Side-chain changes in a minibinder against ImmR

The target is ImmR, a helix-turn-helix transcriptional regulator from Lachnospiraceae.

Target sequence: MKDGLLGDTIRQARMDNKMTQEQLAEAINISPTHMKHIESEHRKPSVDVLFSLADVLSFSMDAMLMETQSTDHAKRVNEINLLMNKCTDEELDIFLAALRELMKQKR

The binder is a 70-residue protein with three helices.

Starting sequence: SPFIEFVEEFVRKFREYKAAGASLRLRRSLVVAYLLIVGIFLESLAPYEGEETLRSLEDYALRRIAEAVQ

Folding the sequences together gives this model.
């Protein structure tokens, strides 16, 4: 089983918030087994779970991206994040241009 | 399609969070998570879909989140 960027990102954010898997599971109203499977990527989070995770862990997401730059996908996501930080919030054209440029490299 | 359902459900909830006053940091975190899952989703479809279809799905997902961020 290969580690995934999303699962690693969630695990690091949880650890940065000093929470156990059991504590996080309780905070977002899922079972500890479900939380374990999300972090190991045996189970993809639903939209509701994803929003609950972001809500509880929001302070740590930027740090997670820096730690997870070990794959081609992680590098592309981090480039997007860096470009968003250089733009005003809600800049549609720059956000779209950055993502399109990254996706061209896969063709 | 499961891809389109994911995108639309995410966008709907994102708009709710934004209307409720979600902080910039929270909104950025949500967009990053969205892009990660879209990437994973498109990779899972790549063996079964043509390049034109994958690009159309990608453009759709990007447009929808960009509109929601505004």

The site is mostly helical, with a hydrophobic patch formed by target V47, L50, F51 and A54 beside the acidic D48 and D55. At the start, binder helix 1 lies along this patch, helix 2 spans it and reaches target L5 and L6, and helix 3 meets the target's C-terminal region. All structures and binding outcomes here come from computation, not measurement. Each candidate makes one change to the working design, meaning the best design so far, and is compared with it.

1. According to the prediction, L24Y makes the binder no better or worse at holding the target. In helix 2, the leucine rests against target D89, whereas the tyrosine finds no lasting partner. The binder moves, gaining a hydrogen bond from its S29 to target D62 but losing contacts that include a salt bridge from its E58 to target R107. These effects may offset each other, and L24 stays.

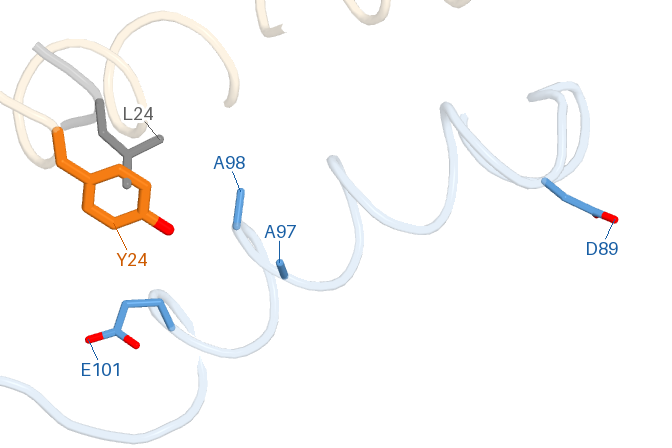
L24Y with target D89, A97, A98 and E101, showing the old side chain in gray, the new one in orange and target residues in blue. Dashes in these pictures mark polar contacts in a single prediction; a bond that most other predictions lack is treated as absent in the text.

2. With R55N, predicted binding holds steady. The arginine, in helix 3, lies against target R107, bringing two positive charges together. Neutral asparagine removes both that pairing and the contact, while binder I37 loses touch with target L50. Relief from repulsion may be balanced by lost packing, and the change is not kept.

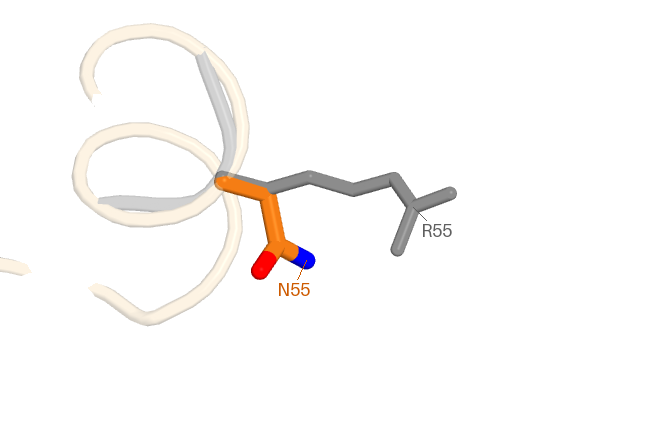
R55N, with the old binder laid onto the new pose and no target residue near enough to draw.

3. The binder bearing I40S is predicted to outperform the working design. In helix 2, the isoleucine only grazes target L6, and the serine only grazes target K44, so the contacts do not explain the gain. One possibility is that a small polar group is easier to accommodate near a charged loop than a branched hydrocarbon. I40S joins the working design.

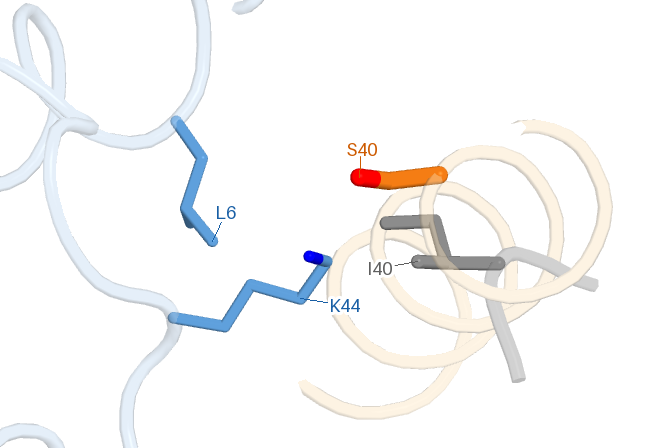
I40S with target L6 and K44.

4. L30F is predicted to make the binder worse at holding the target. The helix 2 leucine sits against target F51. With phenylalanine, the binder cannot be placed reliably, so its new contacts are unknown. Two aromatic rings can pair well, but the larger, more rigid side chain may lack room here. L30 stays.

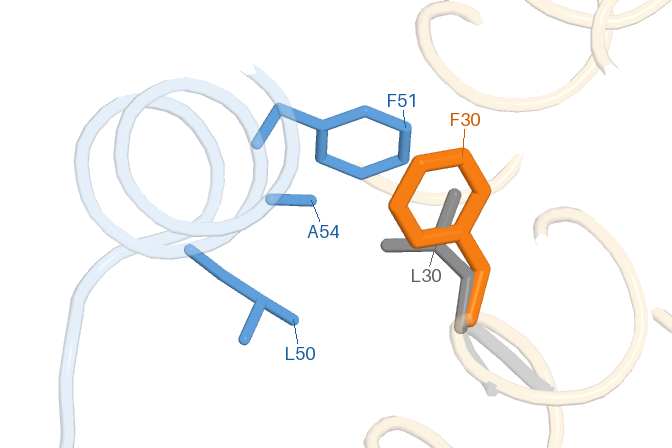
L30F laid onto the earlier design's pose, with target L50, F51 and A54.

5. Here's the takeaway for I37A: predicted binding improves greatly. The helix 2 isoleucine contacts target L6 and P45, while the alanine meets target L50 as the binder repositions. Binder F6 also reaches target L50, and binder R25 gains a salt bridge to target D55 and a hydrogen bond to its backbone. In exchange, binder Y17 and A33 let go of target D55 and L50, respectively. Trimming the side chain probably lets the whole helix seat better, which would explain gains several turns away. I37A is carried forward alongside I40S.

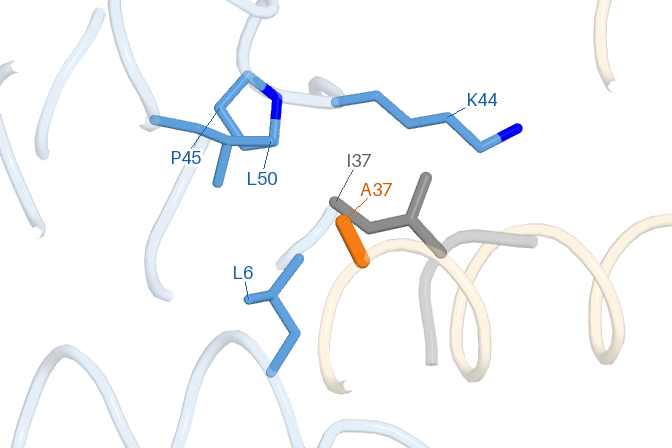
I37A with target L6, K44, P45 and L50.

6. The binder bearing L26K underperforms the working design in the prediction. The helix 2 leucine lies against target D55. Lysine could in principle pair with that acid, but it makes only glancing contact. The binder shifts, and although its Y17 regains a hydrogen bond to target D55, its R25 loses both bonds to that residue and its S29 loses packing against target A54. The added charge may disturb a pairing that the neighbouring arginine already supplies. L26 stays.

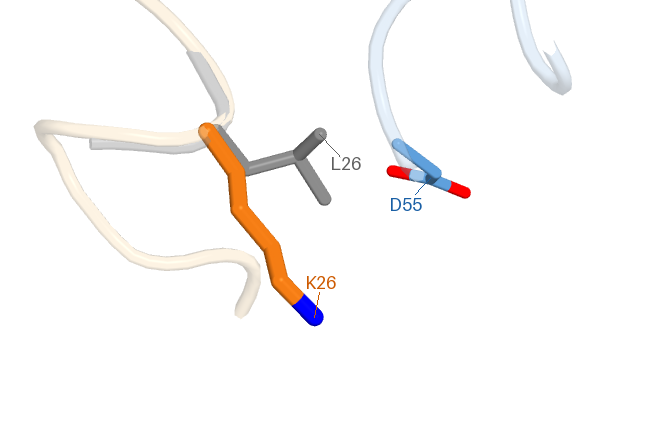
L26K with target D55, the old binder laid onto the new pose.

7. As modelled, E9M leaves the binder's hold on the target about the same. Both side chains contact target V47 from helix 1, and methionine removes a negative charge close to target D48. However, the binder moves and its S44 loses a hydrogen bond to target K44. The repulsion may be mild at this spot, or its removal may be offset. E9 stays.

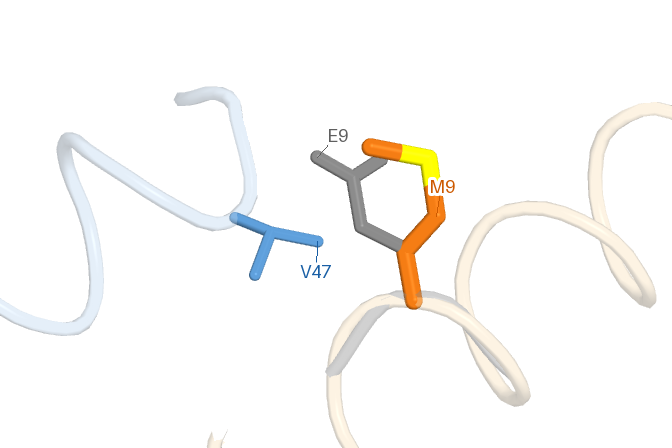
E9M with target V47, the old binder laid onto the new pose.

8. For S44D, computed binding holds steady. The helix 2 serine forms a hydrogen bond with target K44, which aspartate replaces with a salt bridge. In the adjusted pose, binder S40 also bonds to that lysine, and binder V69 meets target L92. A salt bridge need not beat a hydrogen bond, perhaps because charged groups pay more to shed water. S44 stays.

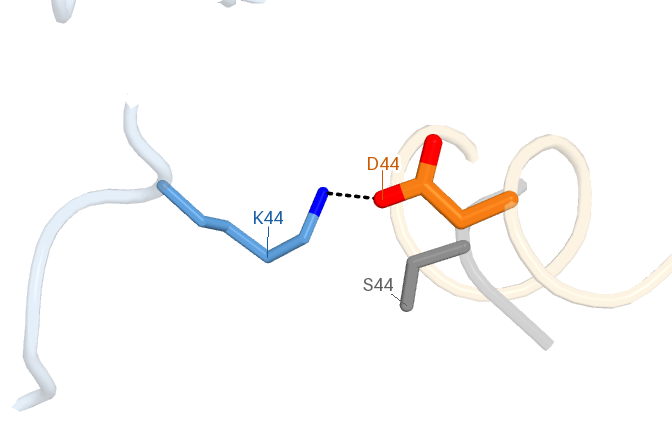
S44D with target K44.

9. The binder bearing E43D is expected to perform like the working design. The helix 2 glutamate skims target K2, D3 and G4, and after the binder moves, the shorter aspartate skims target R107 instead. Neither acid appears to anchor anything. Binder V32 loses contact with target M61, and binder S44 its bond to target K44, without a clear cost. The change is set aside.

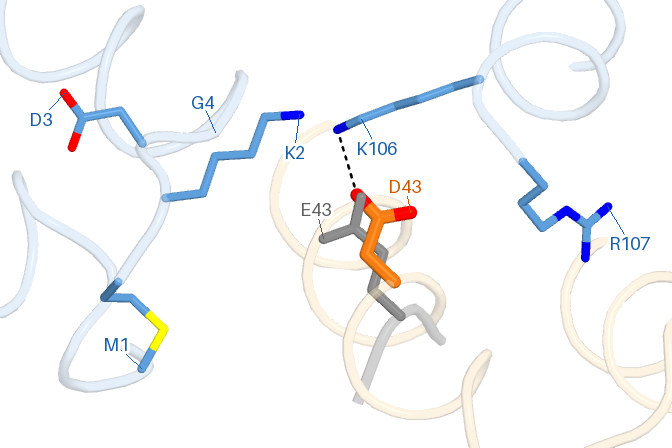
E43D with target M1, K2, D3, G4, K106 and R107.

10. According to the prediction, R55K neither tightens nor loosens the binder's hold. In the current working design, this helix 3 arginine has no persistent target partner, and lysine finds none either. Keeping the same charge at an unengaged position probably gives the interface little to respond to. R55 stays.

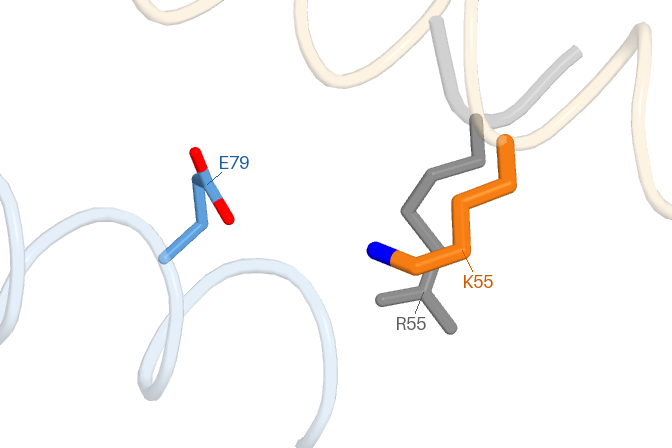
R55K with target E79.

11. The takeaway for R55I is that predicted binding stays level. Where arginine is unengaged, isoleucine brushes target R76. The binder resettles, bringing its E58 against target R76 and its V69 against target L96. With polar, basic and hydrophobic replacements all making little difference, binder position 55 seems to contribute little. The working design is unchanged.

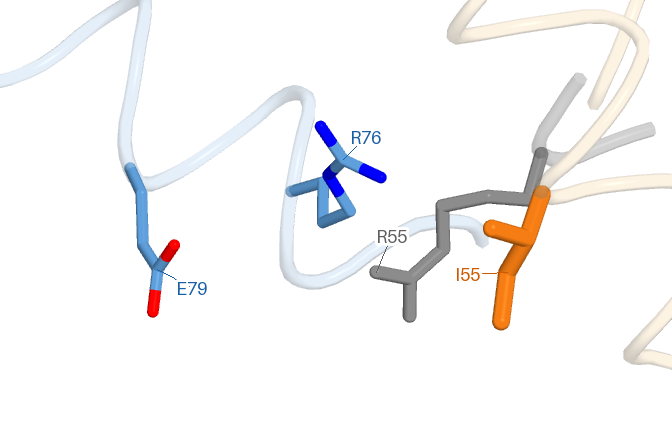
R55I with target R76 and E79.

12. The binder bearing L62V matches the working design in computed binding. The helix 3 leucine nestles against target I80 and L102, while the shorter valine meets target R100 in an altered pose. Losing two hydrophobic partners might seem costly, and the contacts do not show why it is tolerated. L62 stays.

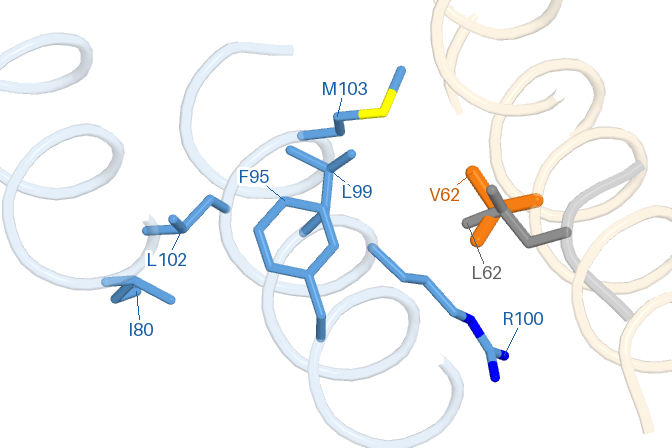
L62V with target I80, F95, L99, R100, L102 and M103.

13. E43K is predicted to make the binder no better or worse at holding the target. Glutamate only skims the target's N-terminal loop, whereas lysine settles against target D3 without forming a salt bridge. As the binder moves, its L62 and V69 reach target M103 and L96, and its S44 loses the bond to target K44. Taken with E43D, this suggests that neither charge is preferred here. E43 stays.

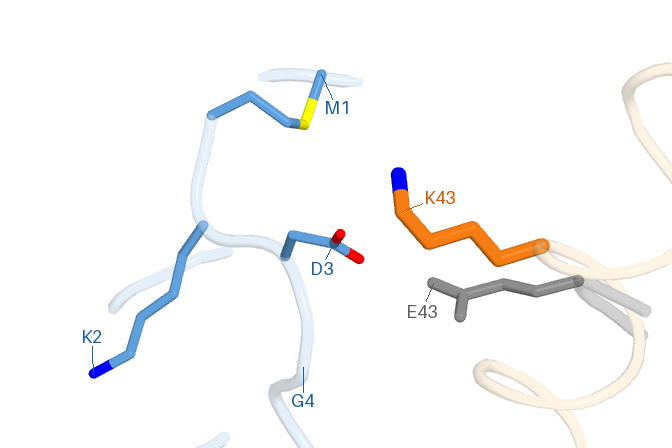
E43K with target M1, K2, D3 and G4.

14. With L36V, modelled binding holds steady. The helix 2 leucine contacts target L5, L6, T9 and M64, and valine keeps all but M64. In the shifted complex, binder L35 gains target L99 while binder A37 loses target L50. The smaller hydrophobic side chain apparently covers enough of this patch, but it offers no advantage, so L36 stays.

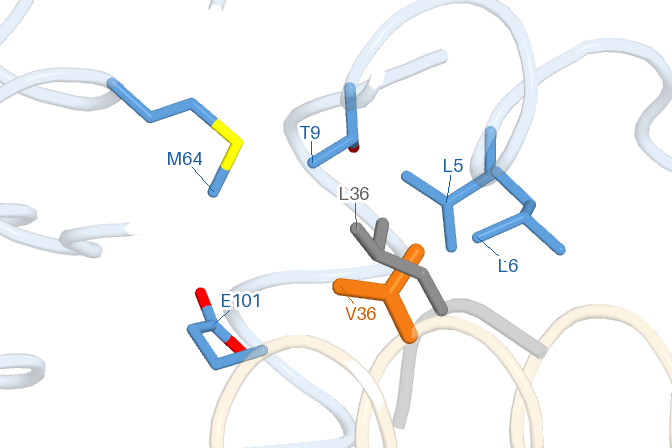
L36V with target L5, L6, T9, M64 and E101.

15. The binder bearing S29L is predicted to underperform the working design by a wide margin. The helix 2 serine forms hydrogen bonds to the backbone of target A54 and F59 and fits against target A54 and S58. Leucine contacts target S58 and M61 but has no hydroxyl to make those bonds. The binder is displaced: its R25 loses both bonds to target D55, and its L26 slides from target D55 to A54. New contacts from binder Y17 to target D55 do not compensate. Lost hydrogen bonding and added bulk probably both contribute. S29 stays.

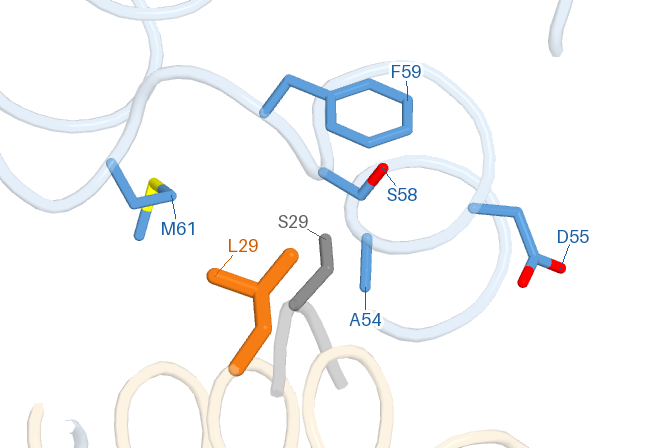
S29L with target A54, D55, S58, F59 and M61.

16. According to the prediction, Q70K leaves the binder's hold much as it is. Neither glutamine nor lysine engages the target consistently from the binder's C-terminal tail, although the pose adjusts and binder V69 meets target L92. The chain end may be too mobile to make use of nearby target acids. Q70 stays.

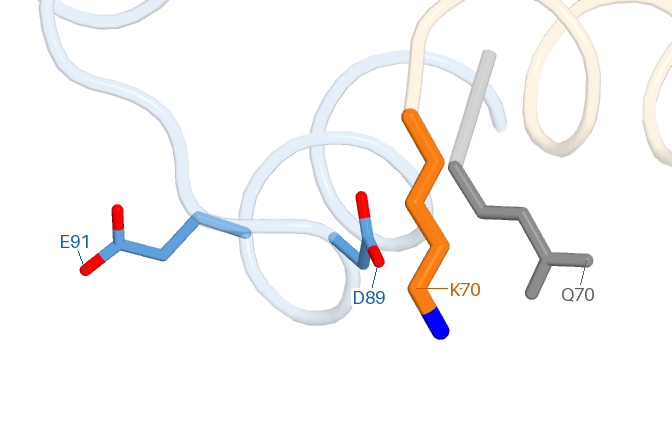
Q70K with target D89 and E91.

The best design of the series carries I37A and I40S, and its predicted binding is far better than that of the starting design.

Final sequence: SPFIEFVEEFVRKFREYKAAGASLRLRRSLVVAYLLAVGSFLESLAPYEGEETLRSLEDYALRRIAEAVQ

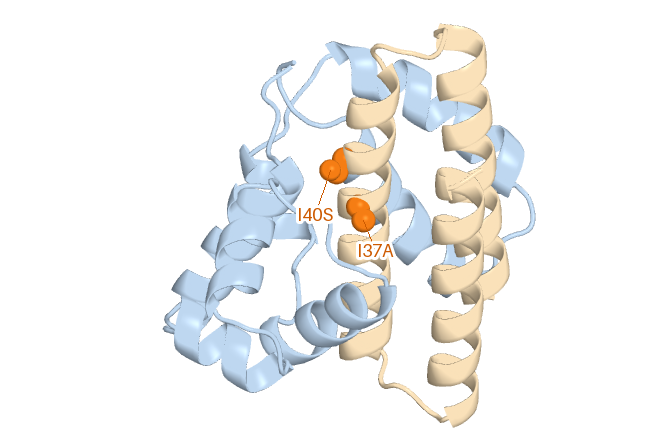
The whole final complex, with the target in pale blue, the binder in pale orange and the side chains changed by I37A and I40S as orange spheres.

The predictions favor a binder whose helix 2 fits closely against this target. That means small side chains at two binder positions: A37 against target L50, and S40, which in the final model contacts target L6 and forms a hydrogen bond with target E41. Earlier in the helix, they favor a small hydrogen-bonding residue, binder S29, against the backbone of target A54 and F59. Binder R25 also appears important, since its bonds to target D55 arrive with I37A and vanish with L26K and S29L, though no candidate tests the arginine directly.

Hydrophobic contacts surround these positions in the model. Binder F6, F10, Y17 and L30 together cover target V47, L50 and F51, next to a salt bridge from binder K13 to target D48. Binder V32 meets target F59, M61 and M64, binder L36 meets target L5 and L6, and binder L35, L62 and A66 engage the target's C-terminal helices. Most of these positions are untested, but valine is tolerated at binder positions 36 and 62.

The predictions disfavor isoleucine at binder positions 37 and 40, leucine at 29, phenylalanine at 30 and lysine at 26. The changes tried at binder positions 9, 24, 43, 44, 55 and 70 make little difference, even when they add a salt bridge or remove a like-charge pair. In this series, predicted binding gains more from a close fit along helix 2 than from adjusting the charges around it.